The site on bacterial inositol monophosphatase considered here posed a mixed chemical problem. Its helices exposed leucine, alanine and isoleucine side chains among charged and polar ones, next to an acidic loop, so a binder had to cover greasy surface while accommodating groups that are costly to strip of water. All structures and binding outcomes described here were predicted by computation, and none came from an experiment.

Target sequence: MQLSADDLSYLSQCAIRAATEAGALIASRSTESVAVEHKAGGDTLASQVVTEVDLLSDAAIIKMLKPTCDRYQLAMLTEESIDDSARLKQDHFWCVDPLDGTLSFIESLPGYAVSIALVSRAGEPLIGVVYDPVTATLYSAVKGQGVERNGEPWCHVPSGDTPLLTLISDRTLESRSDFPQLLQRIETMATQLGFSGVTTLHNGGAVMSACWGLEHGPGCYFKLPKTEPGGGSLWDFAATAALFNEMGAVASDFYGQPLELNRAESTFMNHRGVIFATEQRVATELMSQLQPFFSNYTPEIS

Starting binder, a 76-residue miniprotein: MIKISKDYFKDLKGKDEKDERKFFDRLFPLIPEYMKILGVEDMKDPKELEEFNQRLHKLIDKYIRAWNGELDDDDN

In the starting model, the binder's first helix lay across target Leu55, Leu56 and Ala59, and its second ran past target Gln48, Thr51 and Glu80. Each candidate was made by swapping binder residues in the running best, initially the starting design.

The first candidate carried p.Glu33Gln, at a first-helix glutamate that formed a salt bridge with target Arg29 and rested against target Leu56. Set against the running best, its predicted binding was far inferior. No reliable bound arrangement emerged. Glutamine keeps roughly the shape of glutamate without the charge, so losing the salt bridge was the likely cause.

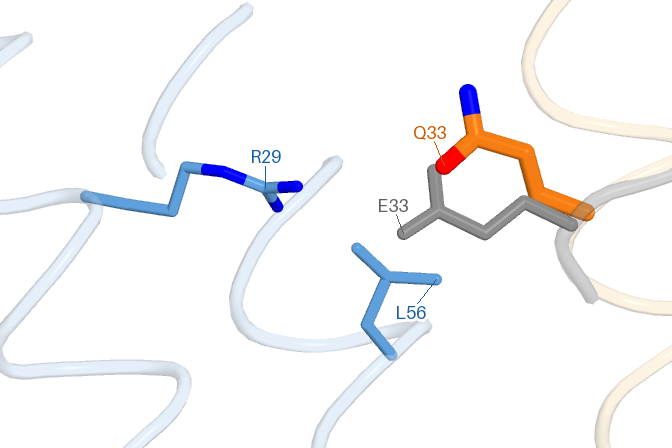
The p.Glu33Gln swap is shown with target Arg29 and Leu56, with the old side chain in gray, the new one in orange and target residues in blue. The close-ups each come from a single predicted structure, whose polar contacts are dashed; a bond that most other predictions lack is treated as absent in the text.

The swaps p.Asn53Gln and p.Asp61Glu lengthened two second-helix residues that had no lasting contact with the target. With both made, binding was predicted to be better, and this became the running best. Neither new side chain engaged the target, although the backbone of binder Asp75 gained a hydrogen bond to target Lys223. Both replacements generally suit helices better, which may have steadied the binder.

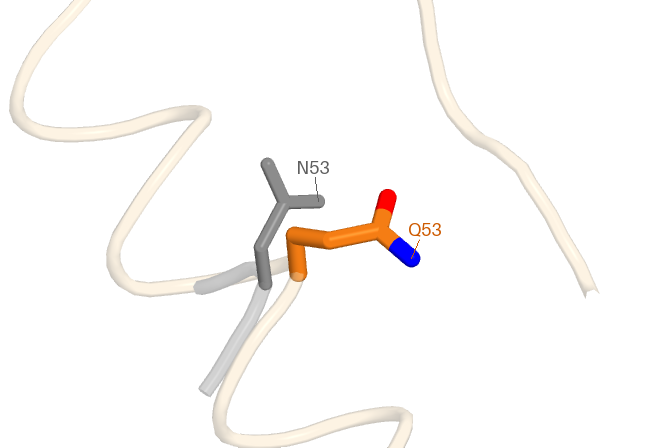
The p.Asn53Gln swap is shown, with no target residue near enough to draw.

Next, p.Pro32Ala replaced a first-helix proline that made no consistent target contact. Once it was introduced, the modelled interaction strengthened, and the swap was kept. Alanine also stayed off the target, while binder Arg55 lost contact with target Ile62 and binder Asn76 lost a hydrogen bond to target Thr172. The contacts did not explain the gain, but removing a proline plausibly gave a more regular helix.

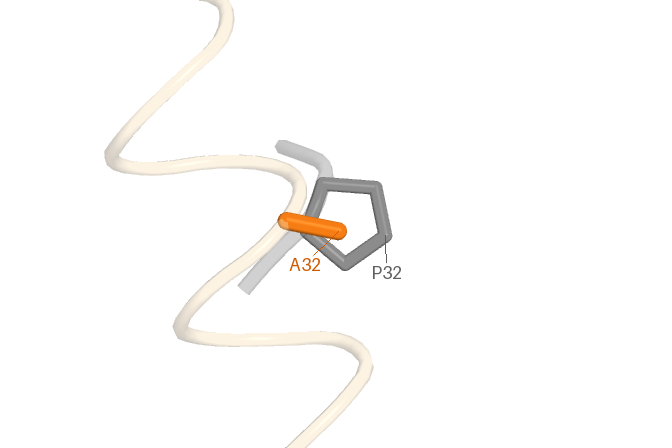
The p.Pro32Ala swap is shown, with no target residue within drawing range.

The swap p.Tyr63Asn altered a second-helix tyrosine that lay against target Gln48, Thr51 and Glu52 and hydrogen-bonded to the glutamine and glutamate. Predicted engagement of the target waned sharply. Asparagine reached only target Thr51, with a hydrogen bond and some packing. The binder shifted, and its Glu33 lost the salt bridge to target Arg29, suggesting that the large ring had helped to seat both helices.

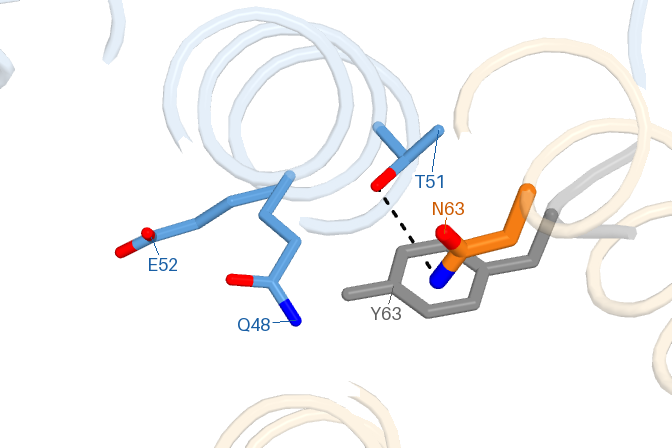
The p.Tyr63Asn swap is shown with target Gln48, Thr51 and Glu52.

Another candidate combined p.Glu33Trp, p.Leu71Lys and p.Asp74Asn. The glutamate had contacted target Arg29 and Leu56, while in the binder's tail the leucine touched target Ser47 and the aspartate hydrogen-bonded to the backbone of target Thr102. The binder's predicted hold was far weaker, and it could not be placed with confidence. Removing the charge at binder position 33 was again a plausible cause, though the tail swaps may have contributed.

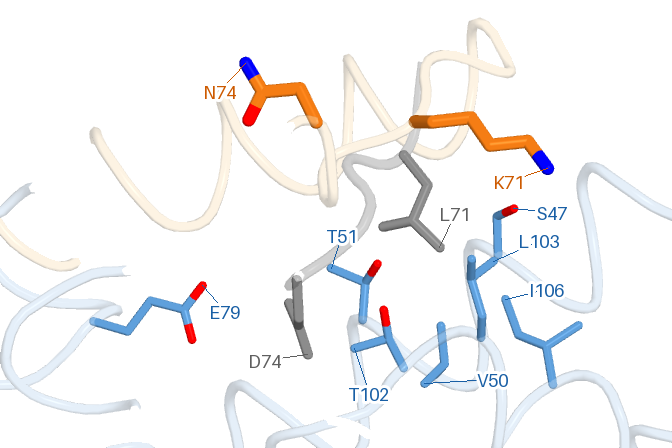
The p.Asp74Asn and p.Leu71Lys swaps are overlaid on the earlier design's pose, with target Ser47, Val50, Thr51, Glu79, Thr102, Leu103 and Ile106.

In the first helix, p.Arg26Phe came with p.Tyr34Phe. The arginine had formed a salt bridge with target Glu52 and leaned on target Leu45, and the tyrosine had covered target Leu55 and Ala59. Modelled in complex, this candidate seemed a much weaker binder. Binder Phe26 only grazed target Gln48, and binder Phe34 retained just target Ala59. Lost charge pairing and reduced packing could each have been responsible.

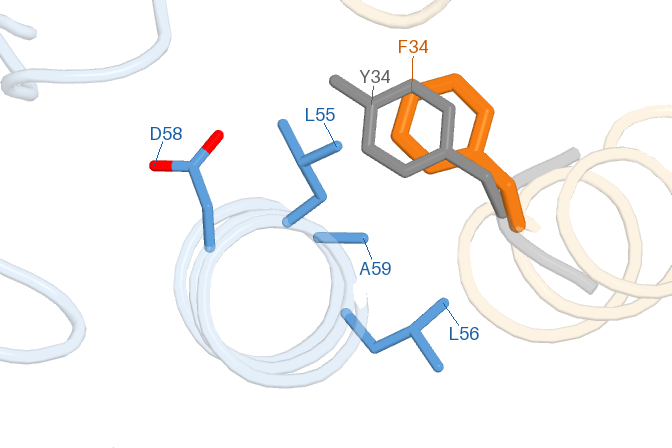
The p.Tyr34Phe swap is shown with target Leu55, Leu56, Asp58 and Ala59.

The pair p.Leu30Tyr and p.Asp73Thr changed a first-helix leucine nestled against target Glu52 and Leu56, and a tail aspartate that by then had no stable partner. Compared with the running best, computed binding proved far inferior. The tyrosine added contact with target Leu55, and the threonine brushed target Thr102, Leu103 and Ile106. More contact thus did not mean a better fit, perhaps because the bulky ring crowded a space suited to leucine.

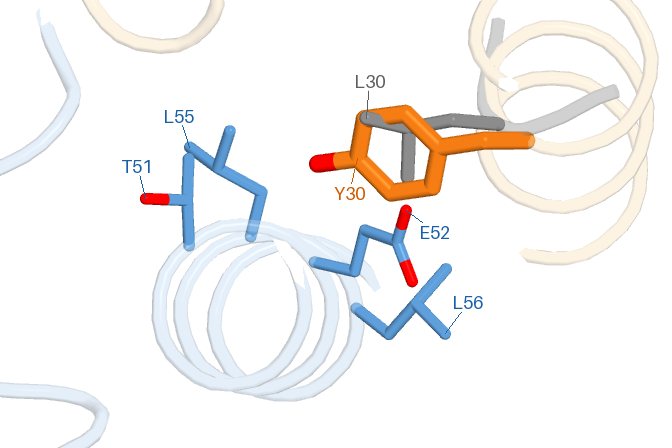
The p.Leu30Tyr swap is shown with target Thr51, Glu52, Leu55 and Leu56.

The swaps p.Glu33Met and p.Gln54Ile replaced the glutamate beside target Arg29 and Leu56, and a second-helix glutamine that skimmed target Ile82. With these made, binding was expected to be poorer. Methionine still lay on target Leu56 and isoleucine settled against target Ile82, but the salt bridge was gone, and binder Trp67 lost target Thr44. Nonpolar packing apparently did not make up for the charge pair.

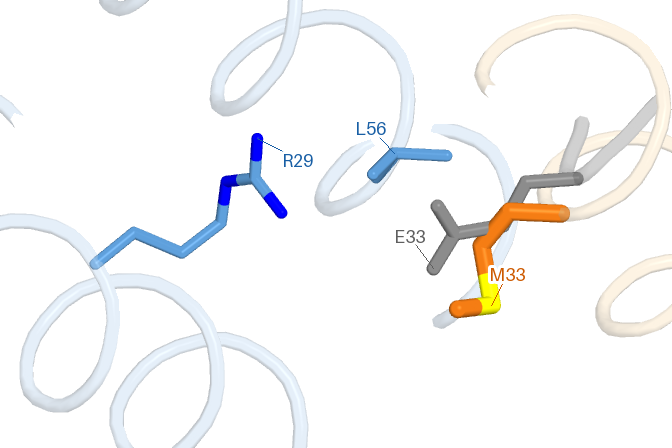
The p.Glu33Met swap is shown with target Arg29 and Leu56.

Made alone, p.Arg26Ile removed the arginine that met target Glu52 and Leu45. Once it was introduced, the predicted interaction weakened greatly. Isoleucine touched target Gln48 instead, binder Leu30 and Ile37 came away from target Leu56, and the salt bridge to target Arg29 also broke. The arginine therefore seemed to help anchor the first helix.

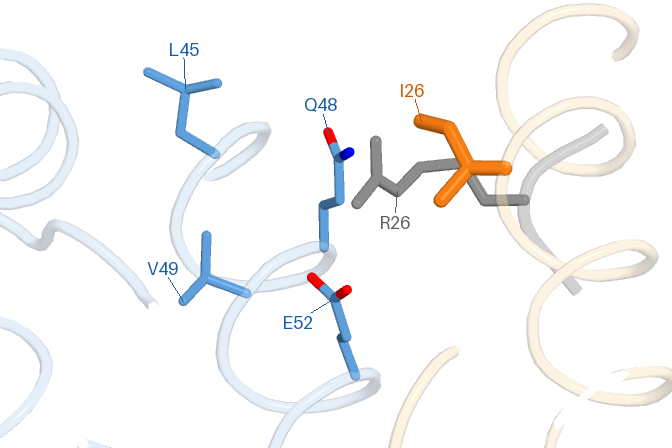
The p.Arg26Ile swap is shown with target Leu45, Gln48, Val49 and Glu52.

The swap p.Glu70Leu changed a loop residue with no regular target partner. Computed engagement persisted about unchanged, and the swap was not kept. Leucine found no partner either. Binder Tyr63 lost its hydrogen bond to target Gln48, which suggested that this bond mattered little by itself.

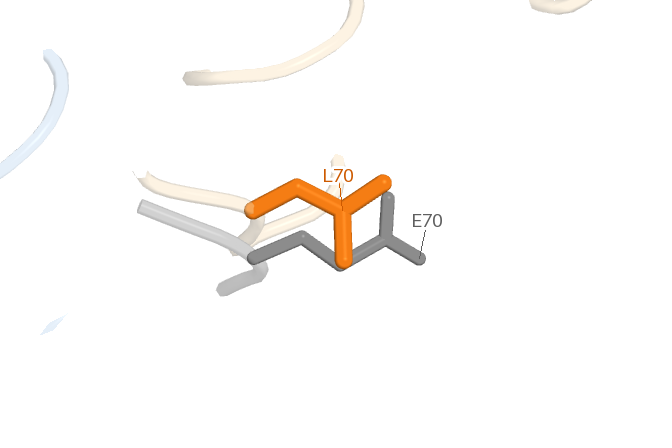
The p.Glu70Leu swap is shown, with no target residue close enough to include.

The next candidate joined p.Tyr34Arg, p.Lys62Glu and p.Asp75Ala. The tyrosine had covered target Leu55 and Ala59, and the second-helix lysine had touched target Thr51 and formed salt bridges with target Asp54 and Glu80. The tail aspartate had lightly met target Thr172, Lys223 and Gly231. The binder's modelled hold was far weaker. Although the arginine paired with target Asp58 and the alanine reached target Phe268, the new glutamate sat near target Glu80. Repulsion in place of attraction was a likely cost, though it was not tested separately.

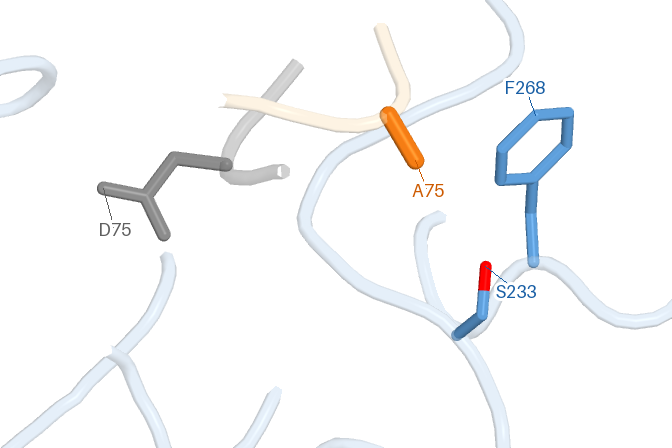
The p.Asp75Ala swap is shown with target Ser233 and Phe268, with the old binder overlaid on the new pose.

The swaps p.Gly14Ile, p.Lys22Leu and p.Phe28Gly altered one loop residue and two in the first helix, none in sustained contact with the target. Modelled in complex, this candidate seemed a stronger binder, and it became the running best. Binder Leu22 now lay against target Leu45, and binder Arg55 regained target Ile62, while the other two new residues stayed clear. The leucine pairing may have extended the hydrophobic interface, but no single swap could be credited.

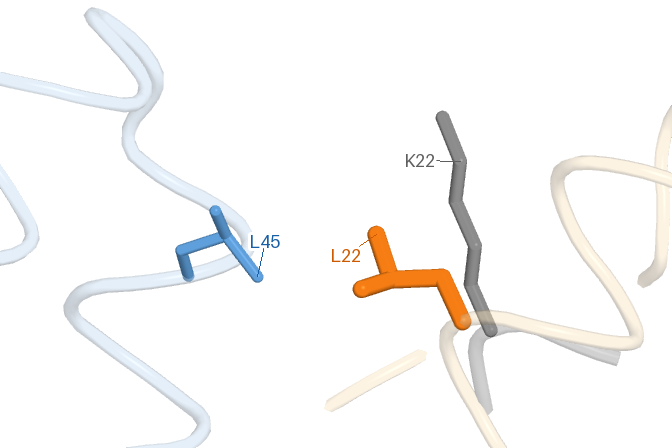
The p.Lys22Leu swap is shown with target Leu45.

On that background, p.Arg26Met replaced the arginine paired with target Glu52. Set against the running best, its predicted binding was far inferior. Methionine rested on target Gln48, the binder moved, and its Leu22 left target Leu45. A long, flexible side chain was apparently insufficient without the positive charge.

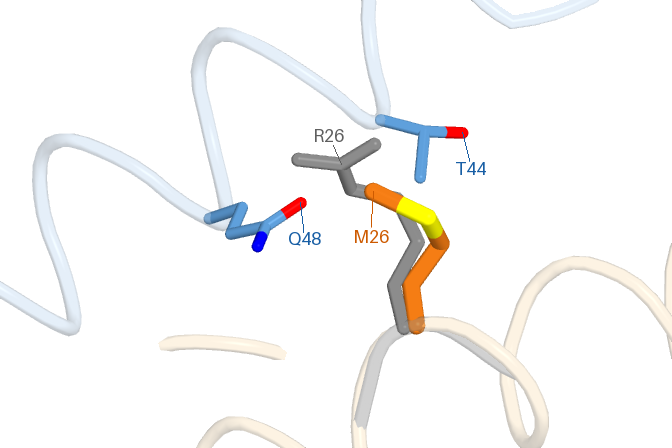
The p.Arg26Met swap is shown with target Thr44 and Gln48, with the old binder overlaid on the new pose.

A further candidate carried p.Arg26His, p.Tyr34Phe and p.Trp67Gln. The arginine had paired with target Glu52, the tyrosine had covered target Leu55 and Ala59, and the second-helix tryptophan had lain over target Thr44 and Gln48. With all three made, binding was predicted to be much poorer. Histidine made only glancing contacts, phenylalanine kept just target Ala59, and glutamine hydrogen-bonded to target Gln48. The result fitted the other losses of this arginine, though reduced aromatic packing may have added to it.

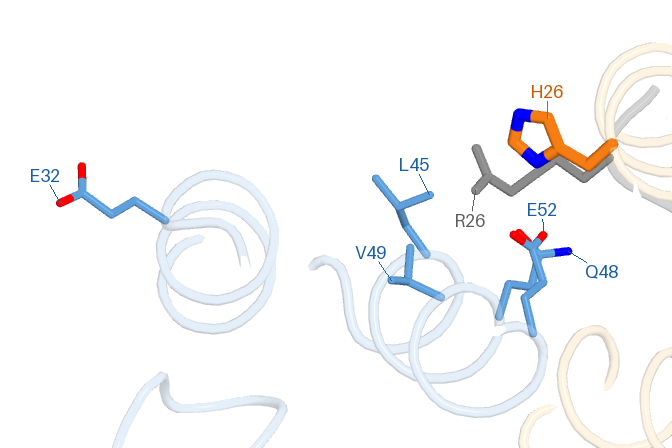
The p.Arg26His swap is shown with target Glu32, Leu45, Gln48, Val49 and Glu52.

The swaps p.Tyr63Phe, p.Ile64Ala and p.Asn76Asp changed the tyrosine on target Gln48, Thr51 and Glu52, a neighbour without a steady partner, and the terminal residue grazing target Lys226. Once they were introduced, the predicted interaction remained much the same, and they were not carried forward. Phenylalanine stayed against target Gln48 and Glu52 without hydrogen bonds, and aspartate formed a salt bridge with target Lys226. Taken with p.Tyr63Asn, this suggested that the ring mattered more than its hydroxyl, although the new salt bridge could have masked a loss.

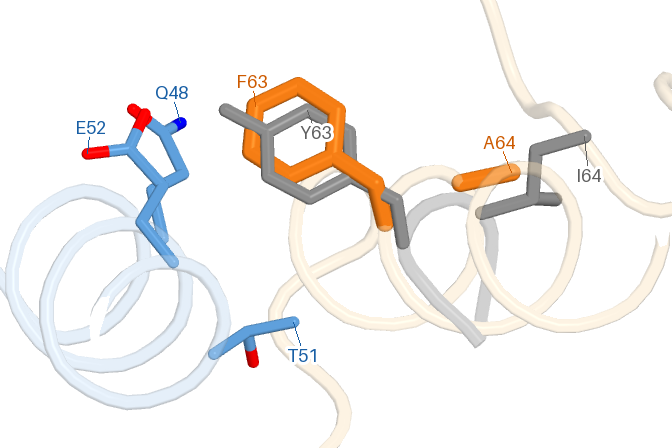
The p.Tyr63Phe and p.Ile64Ala swaps are shown with target Gln48, Thr51 and Glu52.

The overall best design carried p.Gly14Ile, p.Lys22Leu, p.Phe28Gly, p.Pro32Ala, p.Asn53Gln and p.Asp61Glu. It was predicted to bind far better than the start, with a confidently modelled interface.

Final sequence: MIKISKDYFKDLKIKDEKDERLFFDRLGPLIAEYMKILGVEDMKDPKELEEFQQRLHKLIEKYIRAWNGELDDDDN

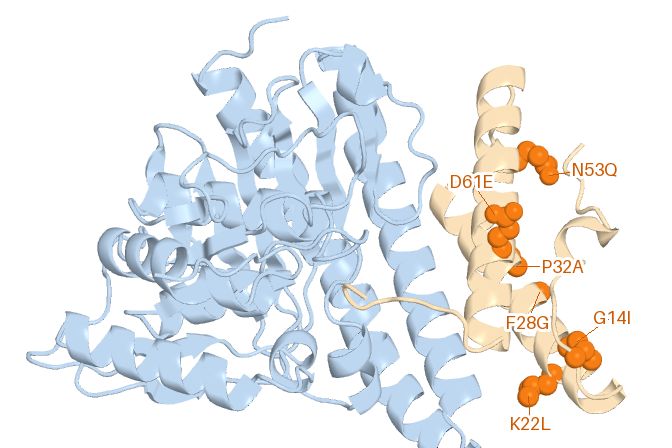
The whole final complex is shown with the target in pale blue, the binder in pale orange and the side chains that differ from the start as orange spheres.

The predictions favored a nonpolar centre bordered by matched charges. Binder Leu30, Tyr34, Ile37, Leu38 and Leu59 covered the patch around target Leu55, Leu56 and Ala59. The best-supported needs were binder Arg26 opposite target Glu52, binder Glu33 opposite target Arg29, and an aromatic ring at binder position 63. Evidence from combined swaps also favored keeping the binder's Lys62 beside target Asp54 and Glu80, along with its Leu30, Tyr34 and Trp67. The changes to avoid were neutralizing or reversing those charges, putting a small polar residue at binder position 63, and possibly adding bulk at position 30. Predicted gains came from changing residues outside the existing interface, in candidates that brought helix-friendly side chains or included a leucine within reach of target Leu45.